User: What is the target, and where does the binder sit?

Expert: The target is a bacterial protein annotated as a glutamyl-tRNA amidotransferase, possibly a single domain of it. The site is a largely helical surface that mixes hydrophobic and charged side chains. Every structure and binding outcome here is computed rather than measured.

User: Here is the target: MITPSLQEKIGVAMKAHDEVRVSTLRLLLSAFNYEQIAKQHELTEEEELAVIRREAKKRKEAIEMYKNAGAVDRAAKEAAELEILAEYLPPDMSDEELVKLVADAIIQIKPSGMADMGKVIGLVKSRAPDADGGKIAQLVKEKLG

And the starting design, a 73-residue minibinder: SRYDVRRFRRVLRRMRRELRRARREGRVDASSNKRAYKYFAQALRLYKKTGVEKLLREMDDLFSQIREIAAGQ

Backbone model:
Amino acid sequence: MITPSLQEKIGVAMKAHDEVRVSTLRLLLSAFNYEQIAKQHELTEEEELAVIRREAKKRKEAIEMYKNAGAVDRAAKEAAELEILAEYLPPDMSDEELVKLVADAIIQIKPSGMADMGKVIGLVKSRAPDADGGKIAQLVKEKLG
Amino acid sequence: SRYDVRRFRRVLRRMRRELRRARREGRVDASSNKRAYKYFAQALRLYKKTGVEKLLREMDDLFSQIREIAAGQ
Repeated sequence: MITPSLQEKIGVAMKAHDEVRVSTLRLLLSAFNYEQIAKQHELTEEEELAVIRREAKKRKEAIEMYKNAGAVDRAAKEAAELEILAEYLPPDMSDEELVKLVADAIIQIKPSGMADMGKVIGLVKSRAPDADGGKIAQLVKEKLG
Repeated sequence: SRYDVRRFRRVLRRMRRELRRARREGRVDASSNKRAYKYFAQALRLYKKTGVEKLLREMDDLFSQIREIAAGQ
């Protein structure tokens, strides 16, 4: 669970004068608190990760908007915030782990061929939401082709 | 152009109205959040056309404050 330690981490960042980390973690704590109120219970680890992924997605979208407008310093600030949030996300899944998920999905769905590729891809994406969709599609194609 | 700068200022006035609403209500509901992101995107397009850094800083300040209220601060 991330929520119990977050105030301590904010305090450490304040003492280190890491202003971007302080502001980022304060926004994350507020997002956790809001979500807790909405759900009327303490967040599970899975629910904490969902909040972090949602906040990370907001930064990714803002980065693209700032870049397209030529506001590169603002895009860099958003990217620094994204990196801090990513510290709390699971590491990217290894290729070996992804291949295993694809194989398991194929075993579960028992696809008839390429026509069922979308079902397999969808199942894999539900189990690995942070994984590269193009890589998933390539692995599924290799297993079905 | 002077027309684009005037439009930029108009978008910022709309964002300021959203901030005042958020402060009054103590929260940002889904429709208010959607409008705030719409104005953010509009302001960035107008920044690209105008290059007026002062207005971009105003937009950043307004959007940051709306985000803080939305996060529950």

The binder's Leu44, in helix 2, rests against target Met65, Tyr66 and Ala69, and its Leu56, in helix 3, against target Arg74. Where does Leu44Val + Leu56Tyr stand relative to the start?

Expert: Behind it in predicted binding, so the start remains the current lead. The variant cannot be placed reliably on the target. Valine may be too short or tyrosine too bulky, but their effects cannot be separated.

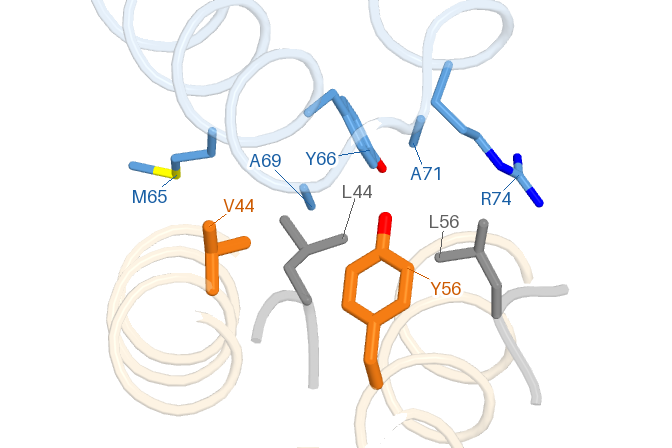
Leu44Val + Leu56Tyr near target Met65, Tyr66, Ala69 and Arg74, with old side chains gray, new ones orange and target residues blue. Only one of the repeated predictions is pictured each time, with dashes for its possible hydrogen bonds; the text counts only contacts that most of the models share.

User: Binder Tyr37, in helix 2, only grazes target Lys58. Does binding survive Tyr37Phe intact?

Expert: Yes, it is predicted to be about the same. Phenylalanine lies against target Glu61 and Met65, and the hydroxyl seems dispensable. The current lead keeps tyrosine.

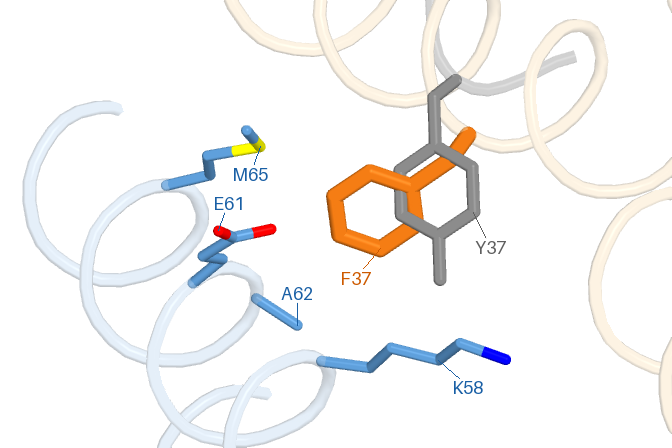
Tyr37Phe beside target Lys58, Glu61 and Met65.

User: In binder helix 3, Glu68 has no stable partner and Ala71 touches target Leu27. Does Glu68Trp + Ala71Asn make the binder less effective?

Expert: No, about equally effective in the model. Both new residues meet Leu27, and Asn71 makes a backbone hydrogen bond with target Ser30. These contacts bring no evident advantage, and neither substitution is kept.

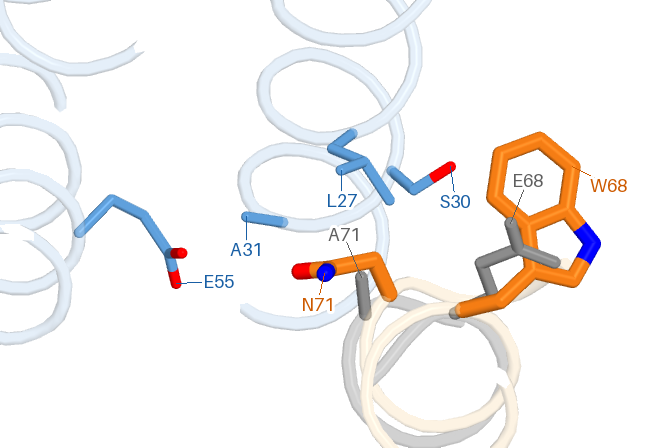
Glu68Trp + Ala71Asn with target Leu27 and Ser30.

User: Would Ala71Gln alone, at that same contact with target Leu27, leave the binder binding any differently?

Expert: Yes, it is expected to bind more weakly, and is dropped. No dependable bound arrangement emerges. Since asparagine is tolerated alongside Glu68Trp, glutamine's extra length may matter more than its polarity.

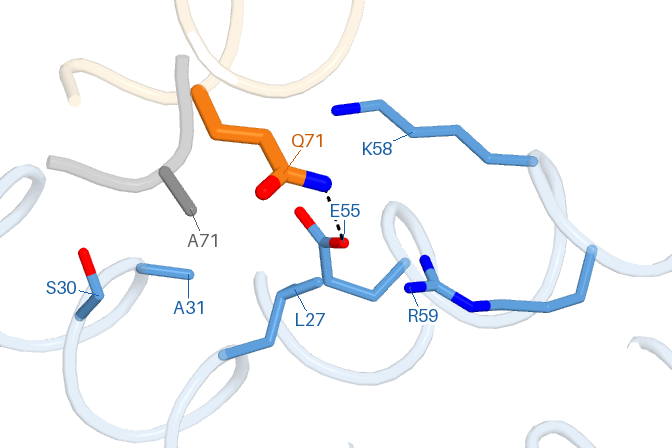
Ala71Gln among target Leu27, Ser30, Glu55 and Lys58.

User: Back at binder Leu44, which contacts target Met65, Tyr66 and Ala69, would Leu44Ala be a gain or a loss?

Expert: A predicted loss, so leucine stays. The binder's placement becomes uncertain, probably because a lone methyl group cannot cover the hydrophobic patch that leucine reaches.

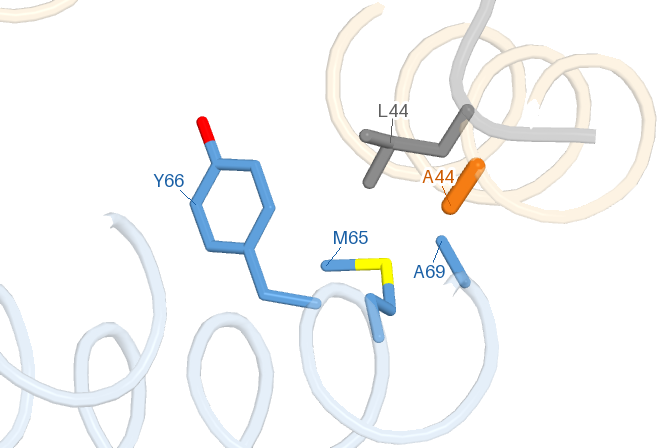
Leu44Ala facing target Met65, Tyr66 and Ala69.

User: Binder Arg67, in helix 3, forms a salt bridge with target Glu78 but sits near the target's positive Arg59. Is binding enhanced by Arg67His?

Expert: No, predicted binding is diminished, and no trustworthy complex results. Histidine is shorter and mostly neutral, so it probably gives up the salt bridge.

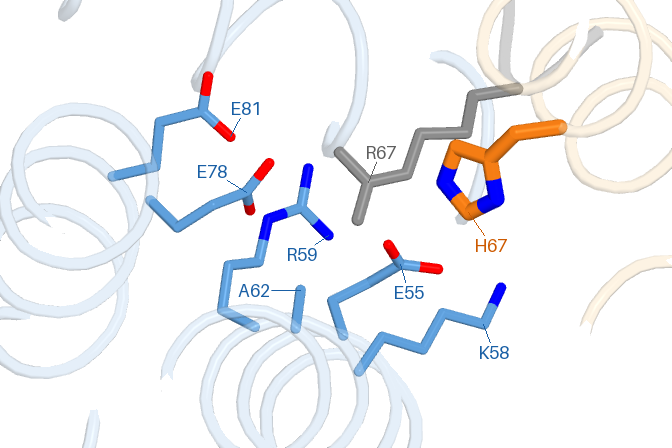
Arg67His with target Arg59, Glu78 and Glu81.

User: Where does Arg67Trp, replacing the same partner of target Glu78, stand against the current lead?

Expert: Behind it in computed binding. The model settles on no clear docking, which suggests that a large aromatic ring cannot stand in for a flexible, charged side chain.

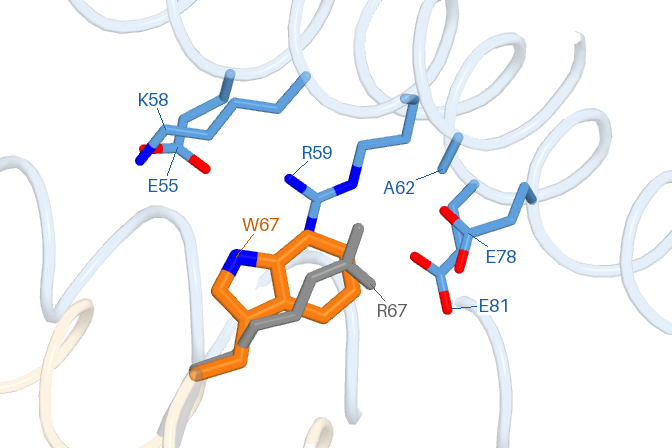
Arg67Trp laid onto the earlier design's pose, near target Arg59, Glu78 and Glu81.

User: Does binding survive Arg67Val intact, at that same salt bridge?

Expert: No, it is predicted to weaken, and the binding geometry is again unresolved. Valine lacks both reach and charge, a likely handicap opposite a glutamate. The current lead retains Arg67.

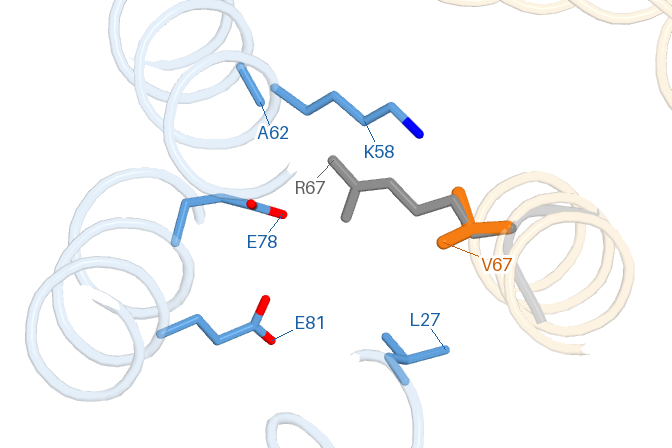
Arg67Val superimposed on the earlier design's pose, near target Leu27, Glu78 and Glu81.

User: Binder Phe40, in helix 2, leans on target Met65 and Tyr66, while the binder's terminal Gln73 hydrogen-bonds to target Ser30. Does Phe40Tyr + Gln73Arg render it less effective?

Expert: Yes, less effective by prediction, and the pair is set aside. Without a reliable structure, the contacts cannot show which substitution is responsible.

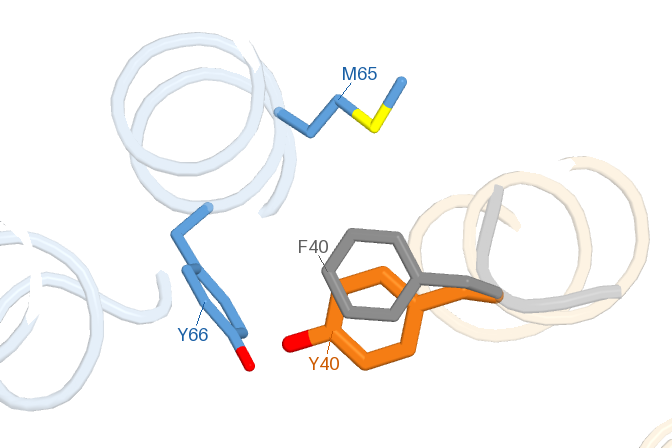
Phe40Tyr laid onto the earlier design's pose, beside target Met65 and Tyr66.

User: Binder Arg57, in helix 3, just brushes target Arg74. Would Arg57Asp bind any differently?

Expert: Yes, more strongly in the model, and it becomes the current lead. Asp57 forms a salt bridge with Arg74, which already pairs with binder Glu53 and Asp60. Turning a like-charged neighbour into an attractive one plausibly explains the gain.

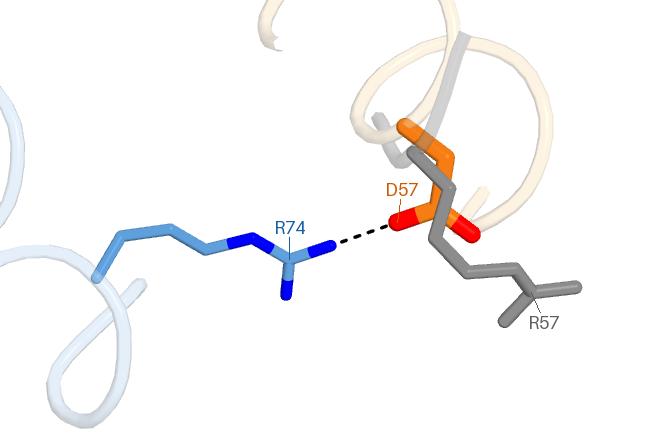
Arg57Asp next to target Arg74.

User: In this lead, binder Phe40 contacts target Ala62, Met65 and Tyr66. Would Phe40Arg be a gain or a loss?

Expert: A large predicted gain, and it joins Asp57 in the current lead. Arg40 makes a salt bridge with target Glu78. Target Tyr34 also gains a backbone hydrogen bond from binder Val28 and packing from binder Ala30 and Asn33. Meanwhile, binder Leu44 loses target Ala69, and binder Lys48 loses its hydrogen bond to the backbone of target Asn68. The new charge pair may shift the binder into a position that engages Tyr34.

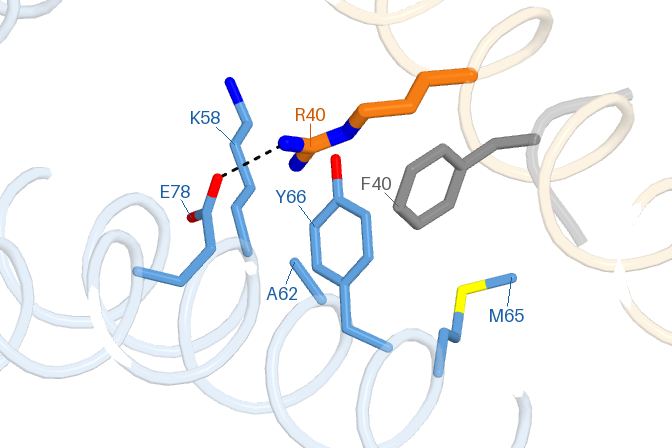
Phe40Arg among target Ala62, Met65, Tyr66 and Glu78.

User: Binder Arg67 now touches target Leu27 and bridges both Glu78 and Glu81, still close to Arg59. Is binding enhanced by Arg67Tyr?

Expert: No, modelled binding is greatly diminished, so arginine stays. Tyrosine contacts target Ser23, Leu27 and Glu81, hydrogen-bonding to Ser23 and Glu81. Elsewhere, binder Asp60 loses its hydrogen bond to target Tyr66, and binder Ala71 leaves target Arg26. Neutral contacts apparently cannot make up for the salt bridges.

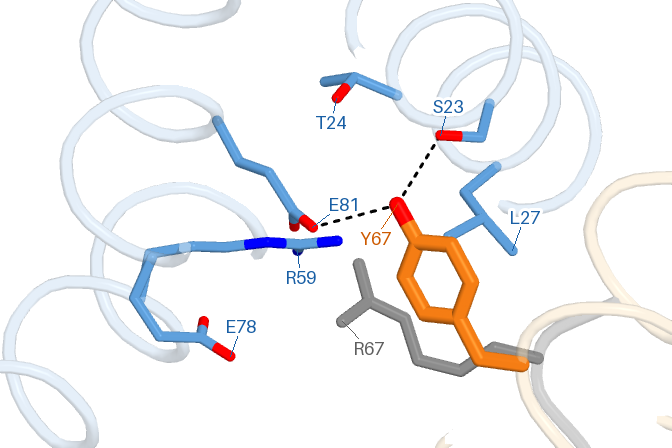
Arg67Tyr with target Ser23, Leu27, Glu78 and Glu81.

User: Binder Glu53, in helix 3, has a salt bridge to target Arg74. Where does Glu53Ser stand?

Expert: Level with the current lead in predicted binding, and it is not adopted. Serine makes no lasting target contact, but binder Asp57 and Asp60 probably satisfy Arg74 well enough.

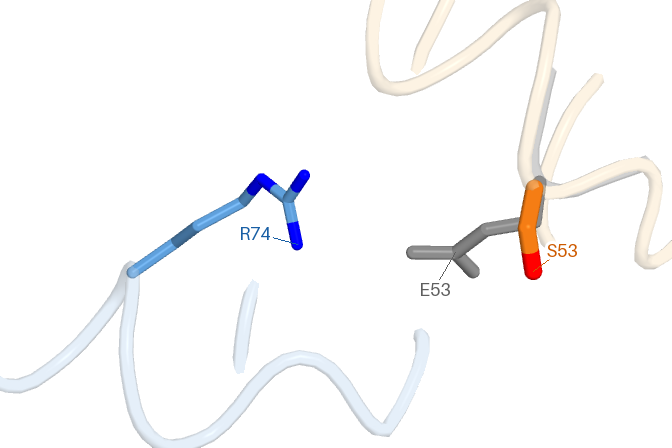
Glu53Ser near target Arg74.

User: In binder helix 2, Asn33 lies against target Tyr34, and Leu44 against target Met65 and Tyr66. Does binding survive Asn33Arg + Leu44Ile?

Expert: Yes, essentially intact according to the prediction. Both replacements keep those partners, which may explain the tie, and the backbone of binder Ala70 gains a hydrogen bond to target Ser30. The current lead is unchanged.

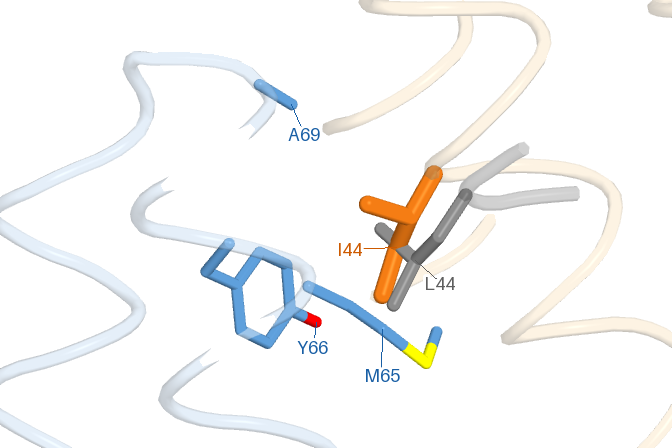
Leu44Ile against target Met65, Tyr66 and Ala69.

User: Does Asn33Gln, at the same contact with target Tyr34, make the binder less effective?

Expert: Yes, it is predicted to be far less effective, so Asn33 remains. Glutamine only skims target Tyr34 and Lys58, and binder Ala30 also comes off Tyr34, although the Ala70 backbone bond to target Ser30 appears again. Lost packing around Tyr34 is the likely cause. Length alone does not explain it, since the longer arginine keeps that contact in the preceding variant.

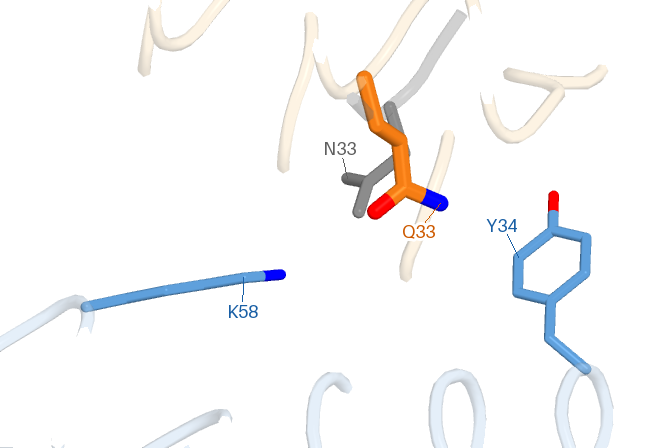
Asn33Gln beside target Tyr34 and Lys58.

User: Binder Arg67 pairs with target Glu78 and Glu81, near the like charge of Arg59. Would Arg67Glu change binding?

Expert: Yes, expected binding is much weaker, and the substitution is rejected. Glutamate retains only a glancing contact with target Leu27. Facing the target's glutamates with a negative charge presumably outweighs any attraction to Arg59.

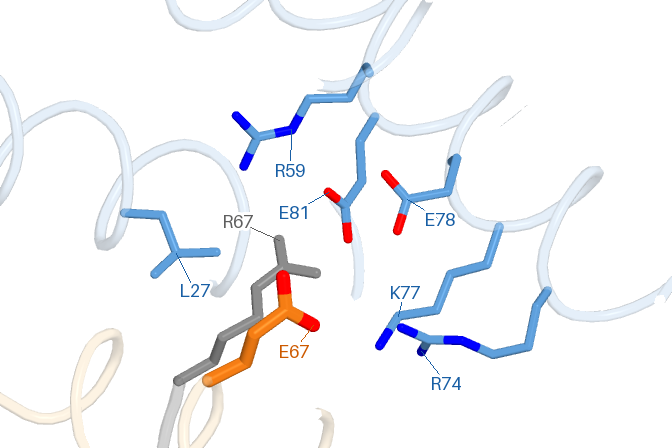
Arg67Glu among target Leu27, Arg59, Glu78 and Glu81.

User: Binder Leu44 sits on target Met65 and Tyr66, while binder Ala70, in helix 3, scarcely reaches target Leu27, Ser30 and Tyr34. Is Leu44Ile + Ala70Val a gain or a loss?

Expert: A computed gain, and both enter the current lead. Ile44 keeps the same partners, while Val70 nestles against Leu27 and Tyr34 and makes a backbone hydrogen bond to Ser30. Binder Asp60 loses its hydrogen bond to target Tyr66, and binder Ala71 its contact with target Arg26. Valine's added hydrophobic surface is a plausible reason for the gain, but neither substitution is tested alone.

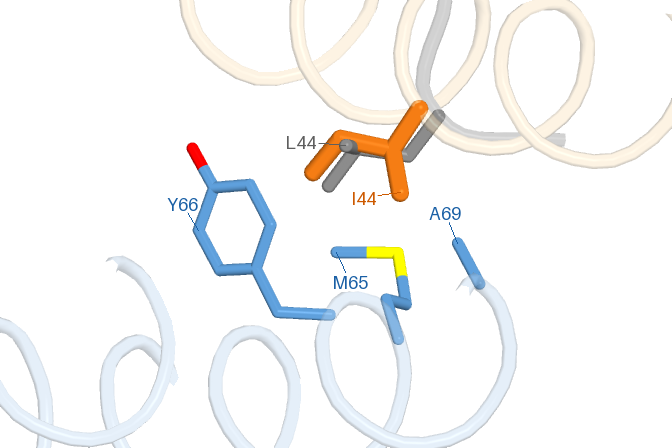
Leu44Ile with target Met65, Tyr66 and Ala69.

User: Binder Glu53 still pairs with target Arg74. Is binding enhanced by Glu53Asp?

Expert: No, predicted binding is essentially unaltered, and Glu53 stays. The shorter aspartate has no consistent target contact, again suggesting that this salt bridge is expendable.

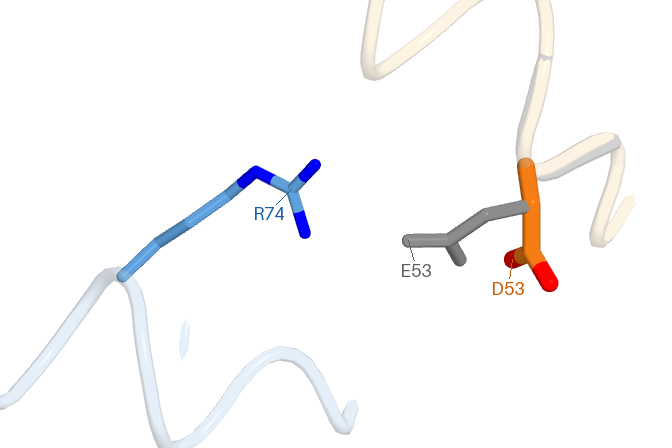
Glu53Asp near target Arg74.

User: Which design is best overall?

Expert: The one carrying Phe40Arg + Leu44Ile + Arg57Asp + Ala70Val, which is predicted to bind far better than the start, with a confidently modelled interface. Its sequence is: SRYDVRRFRRVLRRMRRELRRARREGRVDASSNKRAYKYRAQAIRLYKKTGVEKLLDEMDDLFSQIREIVAGQ

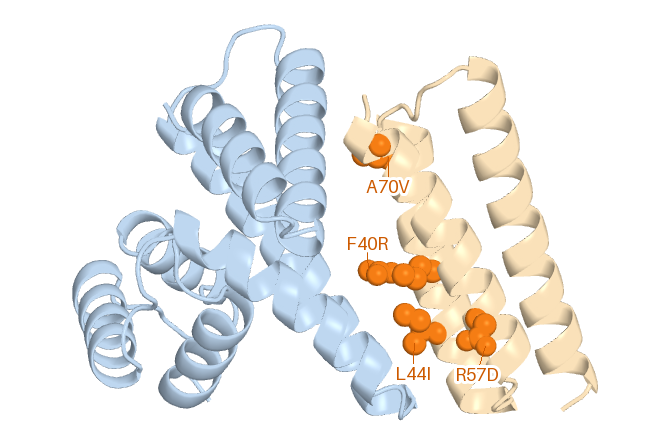
The whole final complex, with the target pale blue, the binder pale orange and side chains that differ from the start as orange spheres.

User: What does this target want from a binder?

Expert: The predictions favor matched charges: arginines at binder positions 40 and 67 facing target Glu78 and Glu81, and aspartates at 57 and 60 around target Arg74. The acid at binder position 53 appears optional.

They also favor close packing in two regions. Leucine or isoleucine at binder position 44 covers target Met65 and Tyr66. Around target Leu27 and Tyr34, the best design places Ala30, Asn33, Val70 and Ala71, with a backbone hydrogen bond from Val28.

They argue against replacing binder Arg67 with a neutral or acidic residue, shrinking position 44 to alanine, putting glutamine at 33 or 71, or leaving arginine at 57 beside target Arg74.